# Mutating a nanobody against a bacterial acylphosphatase

The target was a bacterial acylphosphatase, a small enzyme that hydrolyses acyl phosphates. The site lay mostly on its β-strands, a surface rich in charged side chains.

Target sequence: MQVRAQIHGRVQGVFFRAWTQETAQRLGLKGWVRNCQDGSVELLAQGSKEVLEEFLQHCRQGPPAAQVSGVETEWVETGVDYVNFSVRY

Starting nanobody: EVQLLESGGGEVQPGGSLRLSCAASGFTFSSYRMSWYRQAPGKQREWVSVIFTSGNTNYAESVKGRFTISRDNAKNTLYLQMSSLRAEDTAVYYCARKTYTNEGLFTLSWGQGTLVTVKP

Here is the predicted structure of the unmutated complex.
Amino acid sequence: MQVRAQIHGRVQGVFFRAWTQETAQRLGLKGWVRNCQDGSVELLAQGSKEVLEEFLQHCRQGPPAAQVSGVETEWVETGVDYVNFSVRY
Amino acid sequence: EVQLLESGGGEVQPGGSLRLSCAASGFTFSSYRMSWYRQAPGKQREWVSVIFTSGNTNYAESVKGRFTISRDNAKNTLYLQMSSLRAEDTAVYYCARKTYTNEGLFTLSWGQGTLVTVKP
Repeated sequence: MQVRAQIHGRVQGVFFRAWTQETAQRLGLKGWVRNCQDGSVELLAQGSKEVLEEFLQHCRQGPPAAQVSGVETEWVETGVDYVNFSVRY
Repeated sequence: EVQLLESGGGEVQPGGSLRLSCAASGFTFSSYRMSWYRQAPGKQREWVSVIFTSGNTNYAESVKGRFTISRDNAKNTLYLQMSSLRAEDTAVYYCARKTYTNEGLFTLSWGQGTLVTVKP
């Protein structure tokens, strides 16, 4: 399973990308996270649906300095298999 | 040329309702997710809601249960039904289209906005 998510709120400049990478690695998820020009953070994560749903619950909270106002999610079933979870620029 | 034209804004009492519309042209409307954003005076533009091509929707926490996004693909029109309006909902509301590049980056196309004022 894959999910693409866009995290809205005060989420840039608060270590969100590093926190996401660490959280995803802890959960055994693969994919990537990046900052977007509109001030949001976008990610793609691969794993089981159950683990992905847990990960998204963590993302709704974010790191302590973040203020997440909402999360867009799109579930997808295809794509490139990732071997790690990376920060993209 | 992509064009997005918002309408339906106005003054309303707290607890009141408004329905915003966004007329879209210059692209195949049914092929794109569509979003509402808003910008209050002195604040950064913030995301309000999205509707995907599947019909699935997501909302900002501050508007869940009060706002409903919808689309009419035959009319190339995006809607936002707002109810239980509060002073904090006062803002210029923008319709937006998200487009991805081949490299997976995205851009947003915006309308000119429609002003919603909720009287204190």

All structures and binding changes described here were computed, not measured in the lab. Each variant was compared with its parent sequence, the best design up to that point. Residues are numbered sequentially along each chain, not by an antibody scheme.

## Valine 50 to isoleucine and phenylalanine 52 to tyrosine

In the binder's CDR2, Val50 rested against target Glu72, and Phe52 against target Thr73 and Glu74. Relative to the parent sequence, mutating them to isoleucine and tyrosine made the nanobody a much poorer predicted binder. No reliable complex emerged. Both side chains grew, which may have crowded the target strand, but this variant could not separate their effects.

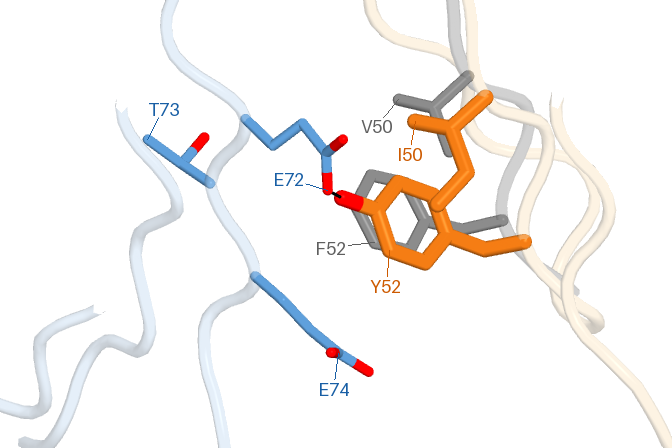
Valine 50 to isoleucine and phenylalanine 52 to tyrosine (old side chains gray, new orange), with target Glu72, Thr73 and Glu74 (blue). These views use one predicted model apiece and draw its polar contacts as dashes; a bond that most other predictions lack is treated as absent in the text.

## Valine 50 to lysine

Binder Val50, touching target Glu72, became lysine. The predicted outcome for target engagement was a large loss, and the binder's placement became uncertain. Lysine can pair with glutamate, but probably lacked room here.

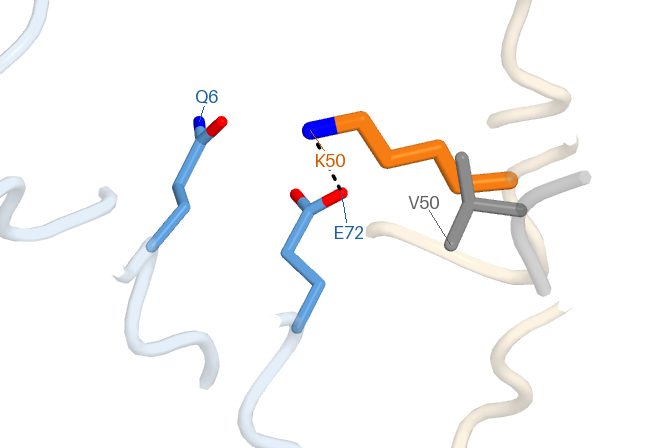
Valine 50 to lysine, with target Gln6 and Glu72.

## Glycine 104 to tyrosine

Gly104, in the binder's CDR3, made a backbone hydrogen bond to target Arg34. Mutating it to tyrosine brought a gain in predicted binding, and this variant became the parent sequence.

Tyr104 kept that bond and lay against target Trp32, Arg34 and Arg88. Aromatic rings pack well with tryptophan and arginine, which likely explained the gain. Binder Lys98 also gained a salt bridge to target Glu42, and binder Glu103 gained hydrogen bonds to target Arg4 and Tyr82.

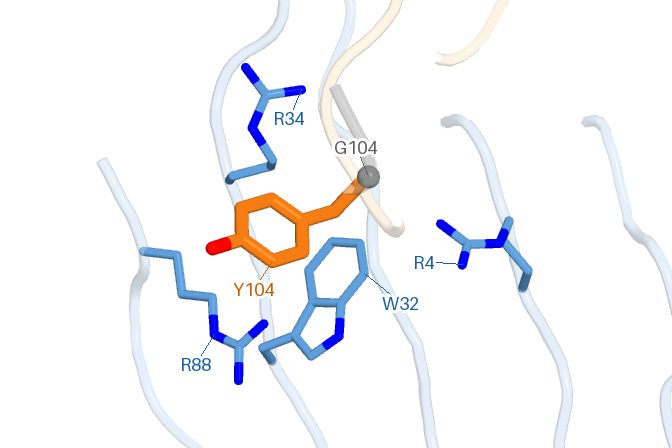
Glycine 104 to tyrosine, with target Arg4, Trp32, Arg34 and Arg88.

## Arginine 33 to tyrosine and tyrosine 100 to asparagine

Binder Arg33, in CDR1, formed salt bridges with target Glu72 and Glu74, while binder Tyr100 hydrogen-bonded to target Glu42. The variant with Tyr33 and Asn100 was expected to bind far less strongly, and it had no convincing bound arrangement. Losing a positive charge beside two glutamates was a plausible cause, though neither mutation was tested alone.

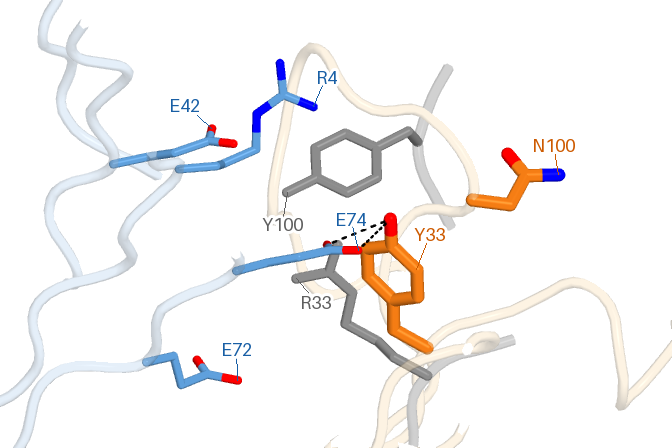
Arginine 33 to tyrosine and tyrosine 100 to asparagine, with target Arg4, Glu42, Glu72 and Glu74.

## Phenylalanine 52 to tyrosine and tyrosine 104 to glutamate

Binder Phe52 touched target Thr73 and Glu74, and binder Tyr104 covered target Trp32, Arg34 and Arg88. Changing them to tyrosine and glutamate gave a much poorer predicted binder, with no dependable model of the complex. Glutamate might suit arginines in charge, but it lacks a ring's broad surface. Either mutation could have been responsible.

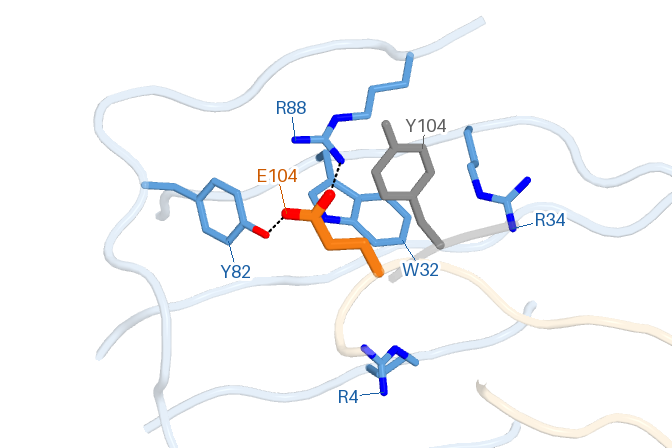
Tyrosine 104 to glutamate, with target Trp32, Arg34 and Arg88.

## Phenylalanine 52 to tyrosine

Binder Phe52, against target Thr73 and Glu74, was next mutated to tyrosine alone. The outcome for modelled engagement was a large loss. Tyr52 hydrogen-bonded to the Thr73 backbone and still touched Glu74, but binder Arg33 lost its salt bridge to target Glu72. Accommodating the hydroxyl apparently cost more than the new bond repaid.

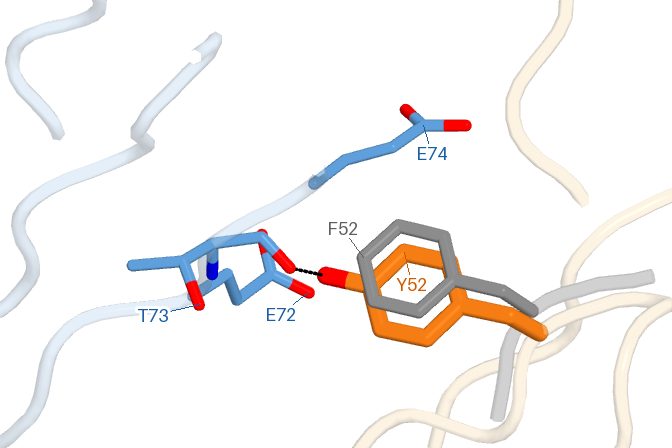
Phenylalanine 52 to tyrosine, with target Glu72, Thr73 and Glu74.

## Phenylalanine 106 to glutamate

Binder Phe106 lay against target Gln6, Cys36, Asp38 and Glu42. Its mutation to glutamate produced a gain in computed binding and was carried forward.

Glu106 made no lasting target contact, but other binder residues changed partners. Lys98 moved its salt bridge from target Glu42 to Glu72, and Tyr100 left Glu42 to hydrogen-bond with target Arg4 and Glu74. The benefit may therefore have been indirect, with CDR3 settling differently once the ring was gone.

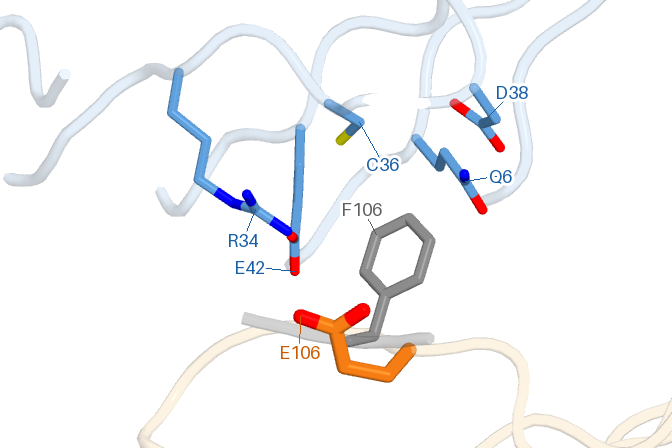
Phenylalanine 106 to glutamate, with target Gln6, Cys36, Asp38 and Glu42.

## Tyrosine 100 to phenylalanine and tyrosine 104 to methionine

Binder Tyr100 now bonded to target Arg4 and Glu74, while binder Tyr104 still covered target Trp32, Arg34 and Arg88. The variant with Phe100 and Met104 was predicted to bind much less strongly.

Met104 kept the same neighbours, but Phe100, lacking the hydroxyl, only grazed target Glu42. Binder Glu103 lost a salt bridge to target Arg88, and binder Arg33 came near the similarly positive target Arg4. These polar changes may have contributed, although the two mutations were not separated.

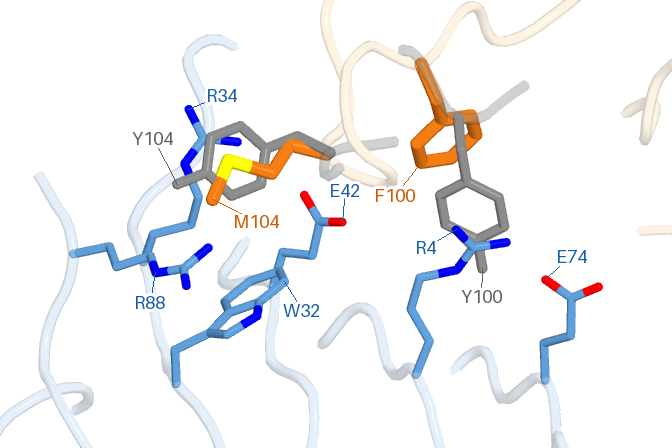
Tyrosine 100 to phenylalanine and tyrosine 104 to methionine, with target Arg4, Trp32, Arg34, Glu42, Glu74 and Arg88.

## Valine 50 to arginine

Binder Val50, still against target Glu72, became arginine. This made the nanobody a far poorer predicted binder than its parent sequence, with no well-defined position on the target. As with lysine, size probably outweighed complementary charge.

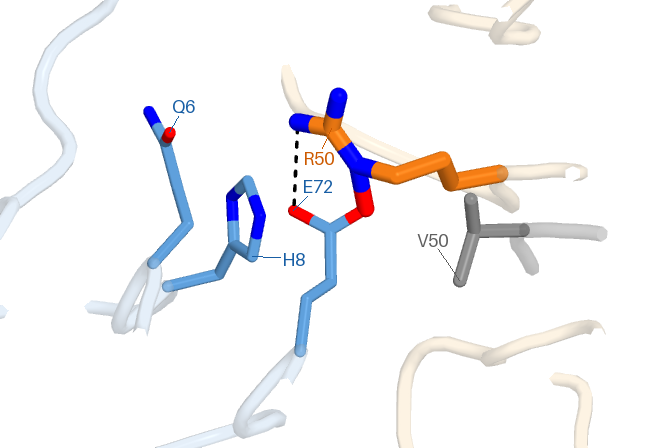
Valine 50 to arginine, with target Gln6, His8 and Glu72.

## Leucine 105 to isoleucine and threonine 107 to isoleucine

Binder Leu105 made backbone hydrogen bonds to target Arg34 and Glu42, whereas binder Thr107 had no consistent target contact. With both mutated to isoleucine, predicted engagement improved, and the pair entered the parent sequence.

Ile105 kept the backbone bonds and added packing against target Gln6 and Glu42, while Ile107 reached target Asp38. Binder Tyr104 also gained a hydrogen bond to target Arg88. A closer fit seemed the likely reason, though neither mutation could be credited alone.

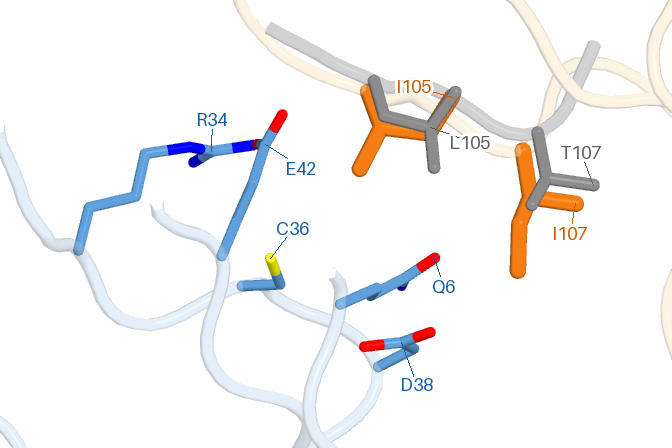
Leucine 105 and threonine 107 to isoleucine, with target Gln6, Arg34, Asp38 and Glu42.

## Valine 50 to tyrosine

Tyrosine replaced binder Val50 at its contact with target Glu72. The result was a large loss of predicted binding, and no trustworthy complex was obtained. Together with the lysine and arginine variants, this suggested a space too tight for large side chains.

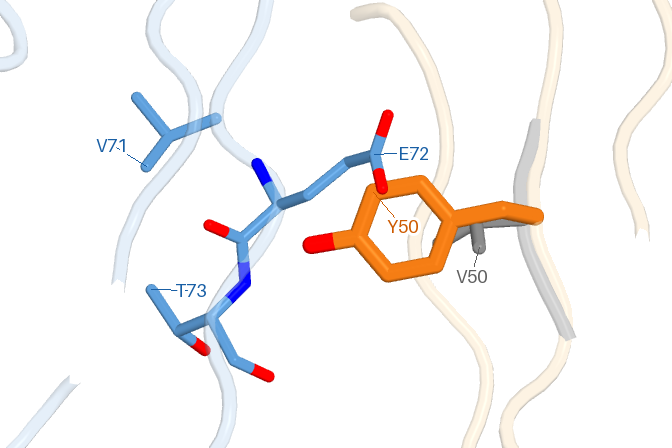
Valine 50 to tyrosine, overlaid on the parent's pose, with target Val71, Glu72 and Thr73.

## Phenylalanine 52 to isoleucine

Binder Phe52, touching target Thr73 and Glu74, became isoleucine. The variant was expected to bind about as strongly, and the parent sequence was retained.

Ile52 touched only Glu74, and hydrogen bonds were lost from binder Tyr100 to target Arg4 and Glu74, and from binder Glu103 to Arg4. The contacts did not explain why this cost so little, but the position seemed to accept a nonpolar side chain without a ring.

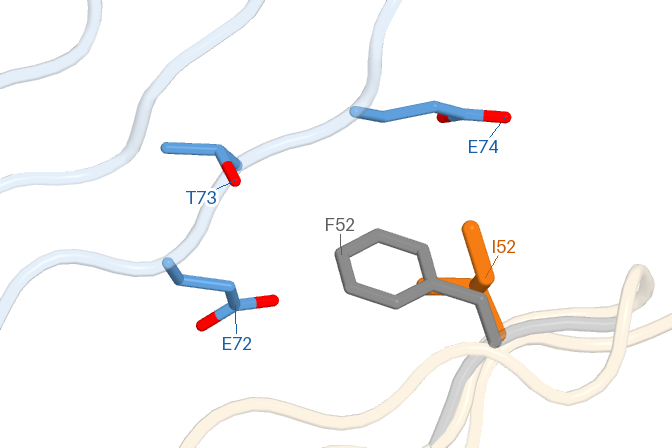
Phenylalanine 52 to isoleucine, with target Glu72, Thr73 and Glu74.

## Lysine 98 to asparagine

Binder Lys98 hydrogen-bonded to target Gln6 and formed a salt bridge with target Glu72. Mutation to asparagine gave a much poorer predicted binder that could not be placed reliably. Being shorter and neutral, asparagine presumably supplied neither the reach nor the charge.

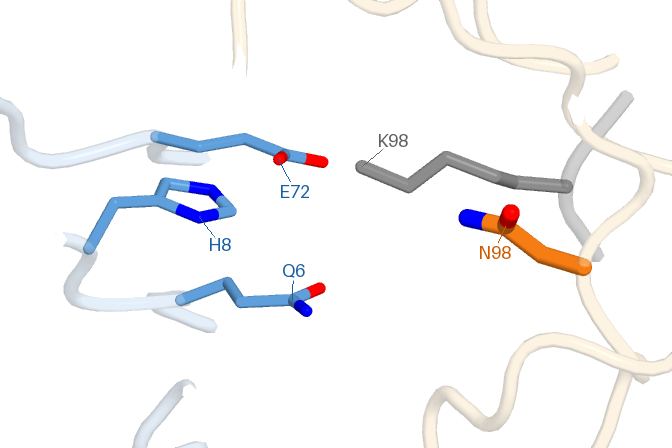
Lysine 98 to asparagine, with target Gln6, His8 and Glu72.

## Glutamate 103 to glutamine

Binder Glu103 made a backbone hydrogen bond to target Arg4 and a salt bridge with target Arg88. Mutation to glutamine left predicted engagement essentially unchanged and was not carried forward. Gln103 kept the backbone bond and hydrogen-bonded to Arg88, suggesting that the charge was dispensable.

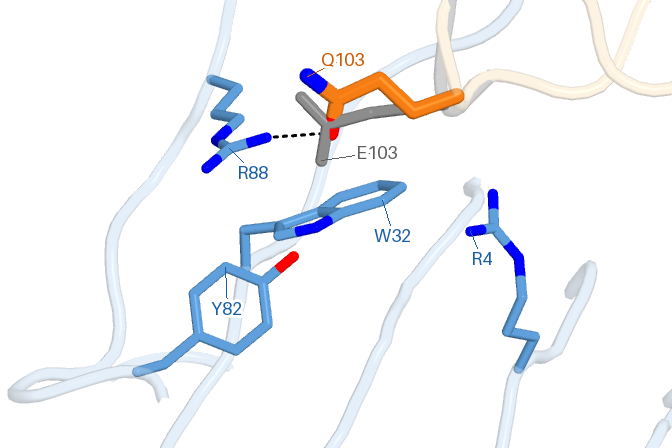
Glutamate 103 to glutamine, with target Arg4, Trp32, Tyr82 and Arg88.

## Tyrosine 104 to alanine

Binder Tyr104 lay against target Trp32, Arg34 and Arg88 and hydrogen-bonded to the last. Trimming it to alanine caused a large loss of computed binding. Ala104 merely brushed target Arg4, Arg34 and Glu42, supporting the inference that this patch rewarded a broad side chain.

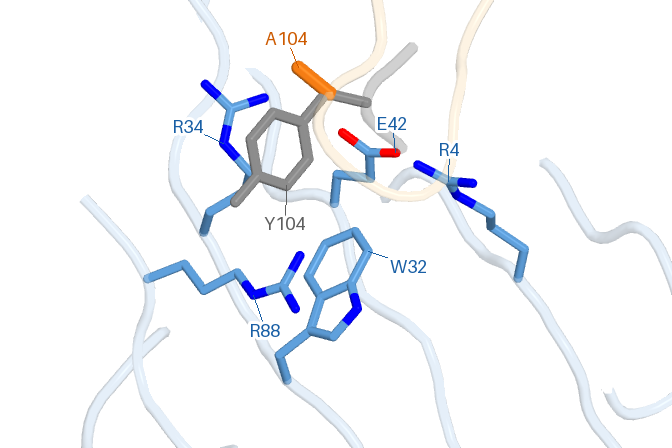
Tyrosine 104 to alanine, with target Arg4, Trp32, Arg34, Glu42 and Arg88.

## Lysine 98 to aspartate

Binder Lys98, the partner of target Gln6 and Glu72, became aspartate. This variant was predicted to bind far less strongly, and its bound position was unresolved. Reversing the charge probably turned attraction to Glu72 into repulsion.

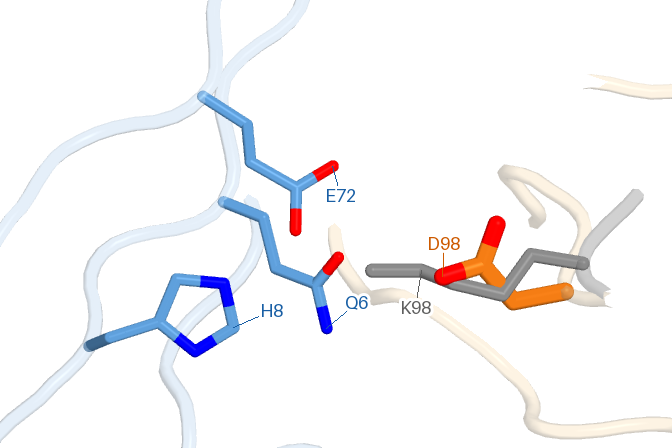
Lysine 98 to aspartate, overlaid on the parent's pose, with target Gln6, His8 and Glu72.

## The resulting nanobody and its interface

The best design combined glycine 104 to tyrosine, leucine 105 to isoleucine, phenylalanine 106 to glutamate and threonine 107 to isoleucine. It was predicted to bind far better than the starting nanobody, with a confidently modelled interface.

Final sequence: EVQLLESGGGEVQPGGSLRLSCAASGFTFSSYRMSWYRQAPGKQREWVSVIFTSGNTNYAESVKGRFTISRDNAKNTLYLQMSSLRAEDTAVYYCARKTYTNEYIEILSWGQGTLVTVKP

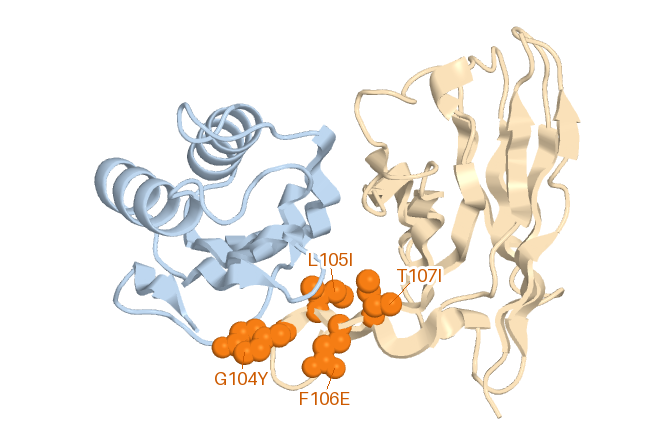
The final complex, with the target pale blue, the binder pale orange and side chains that differ from the start as orange spheres.

The predictions favored positive charges at binder positions 33 and 98, facing the target's acidic Glu72 and Glu74 stretch, with the clearest evidence for Lys98. Beside these, they favored a small valine at 50 and a nonpolar phenylalanine or isoleucine at 52. Binder Tyr37, Trp47, Asn58 and Glu61 also made contacts but were never varied.

In CDR3, they favored tyrosine at 104 against target Trp32, Arg34 and Arg88, and glutamate over phenylalanine at 106, while 103 accepted glutamate or glutamine. Support for a hydrogen-bonding tyrosine at 100 and isoleucines at 105 and 107 came only from paired mutations. The predictions argued against large side chains at 50, tyrosine at 52, removing or reversing the charge at 98, and very small residues at 104.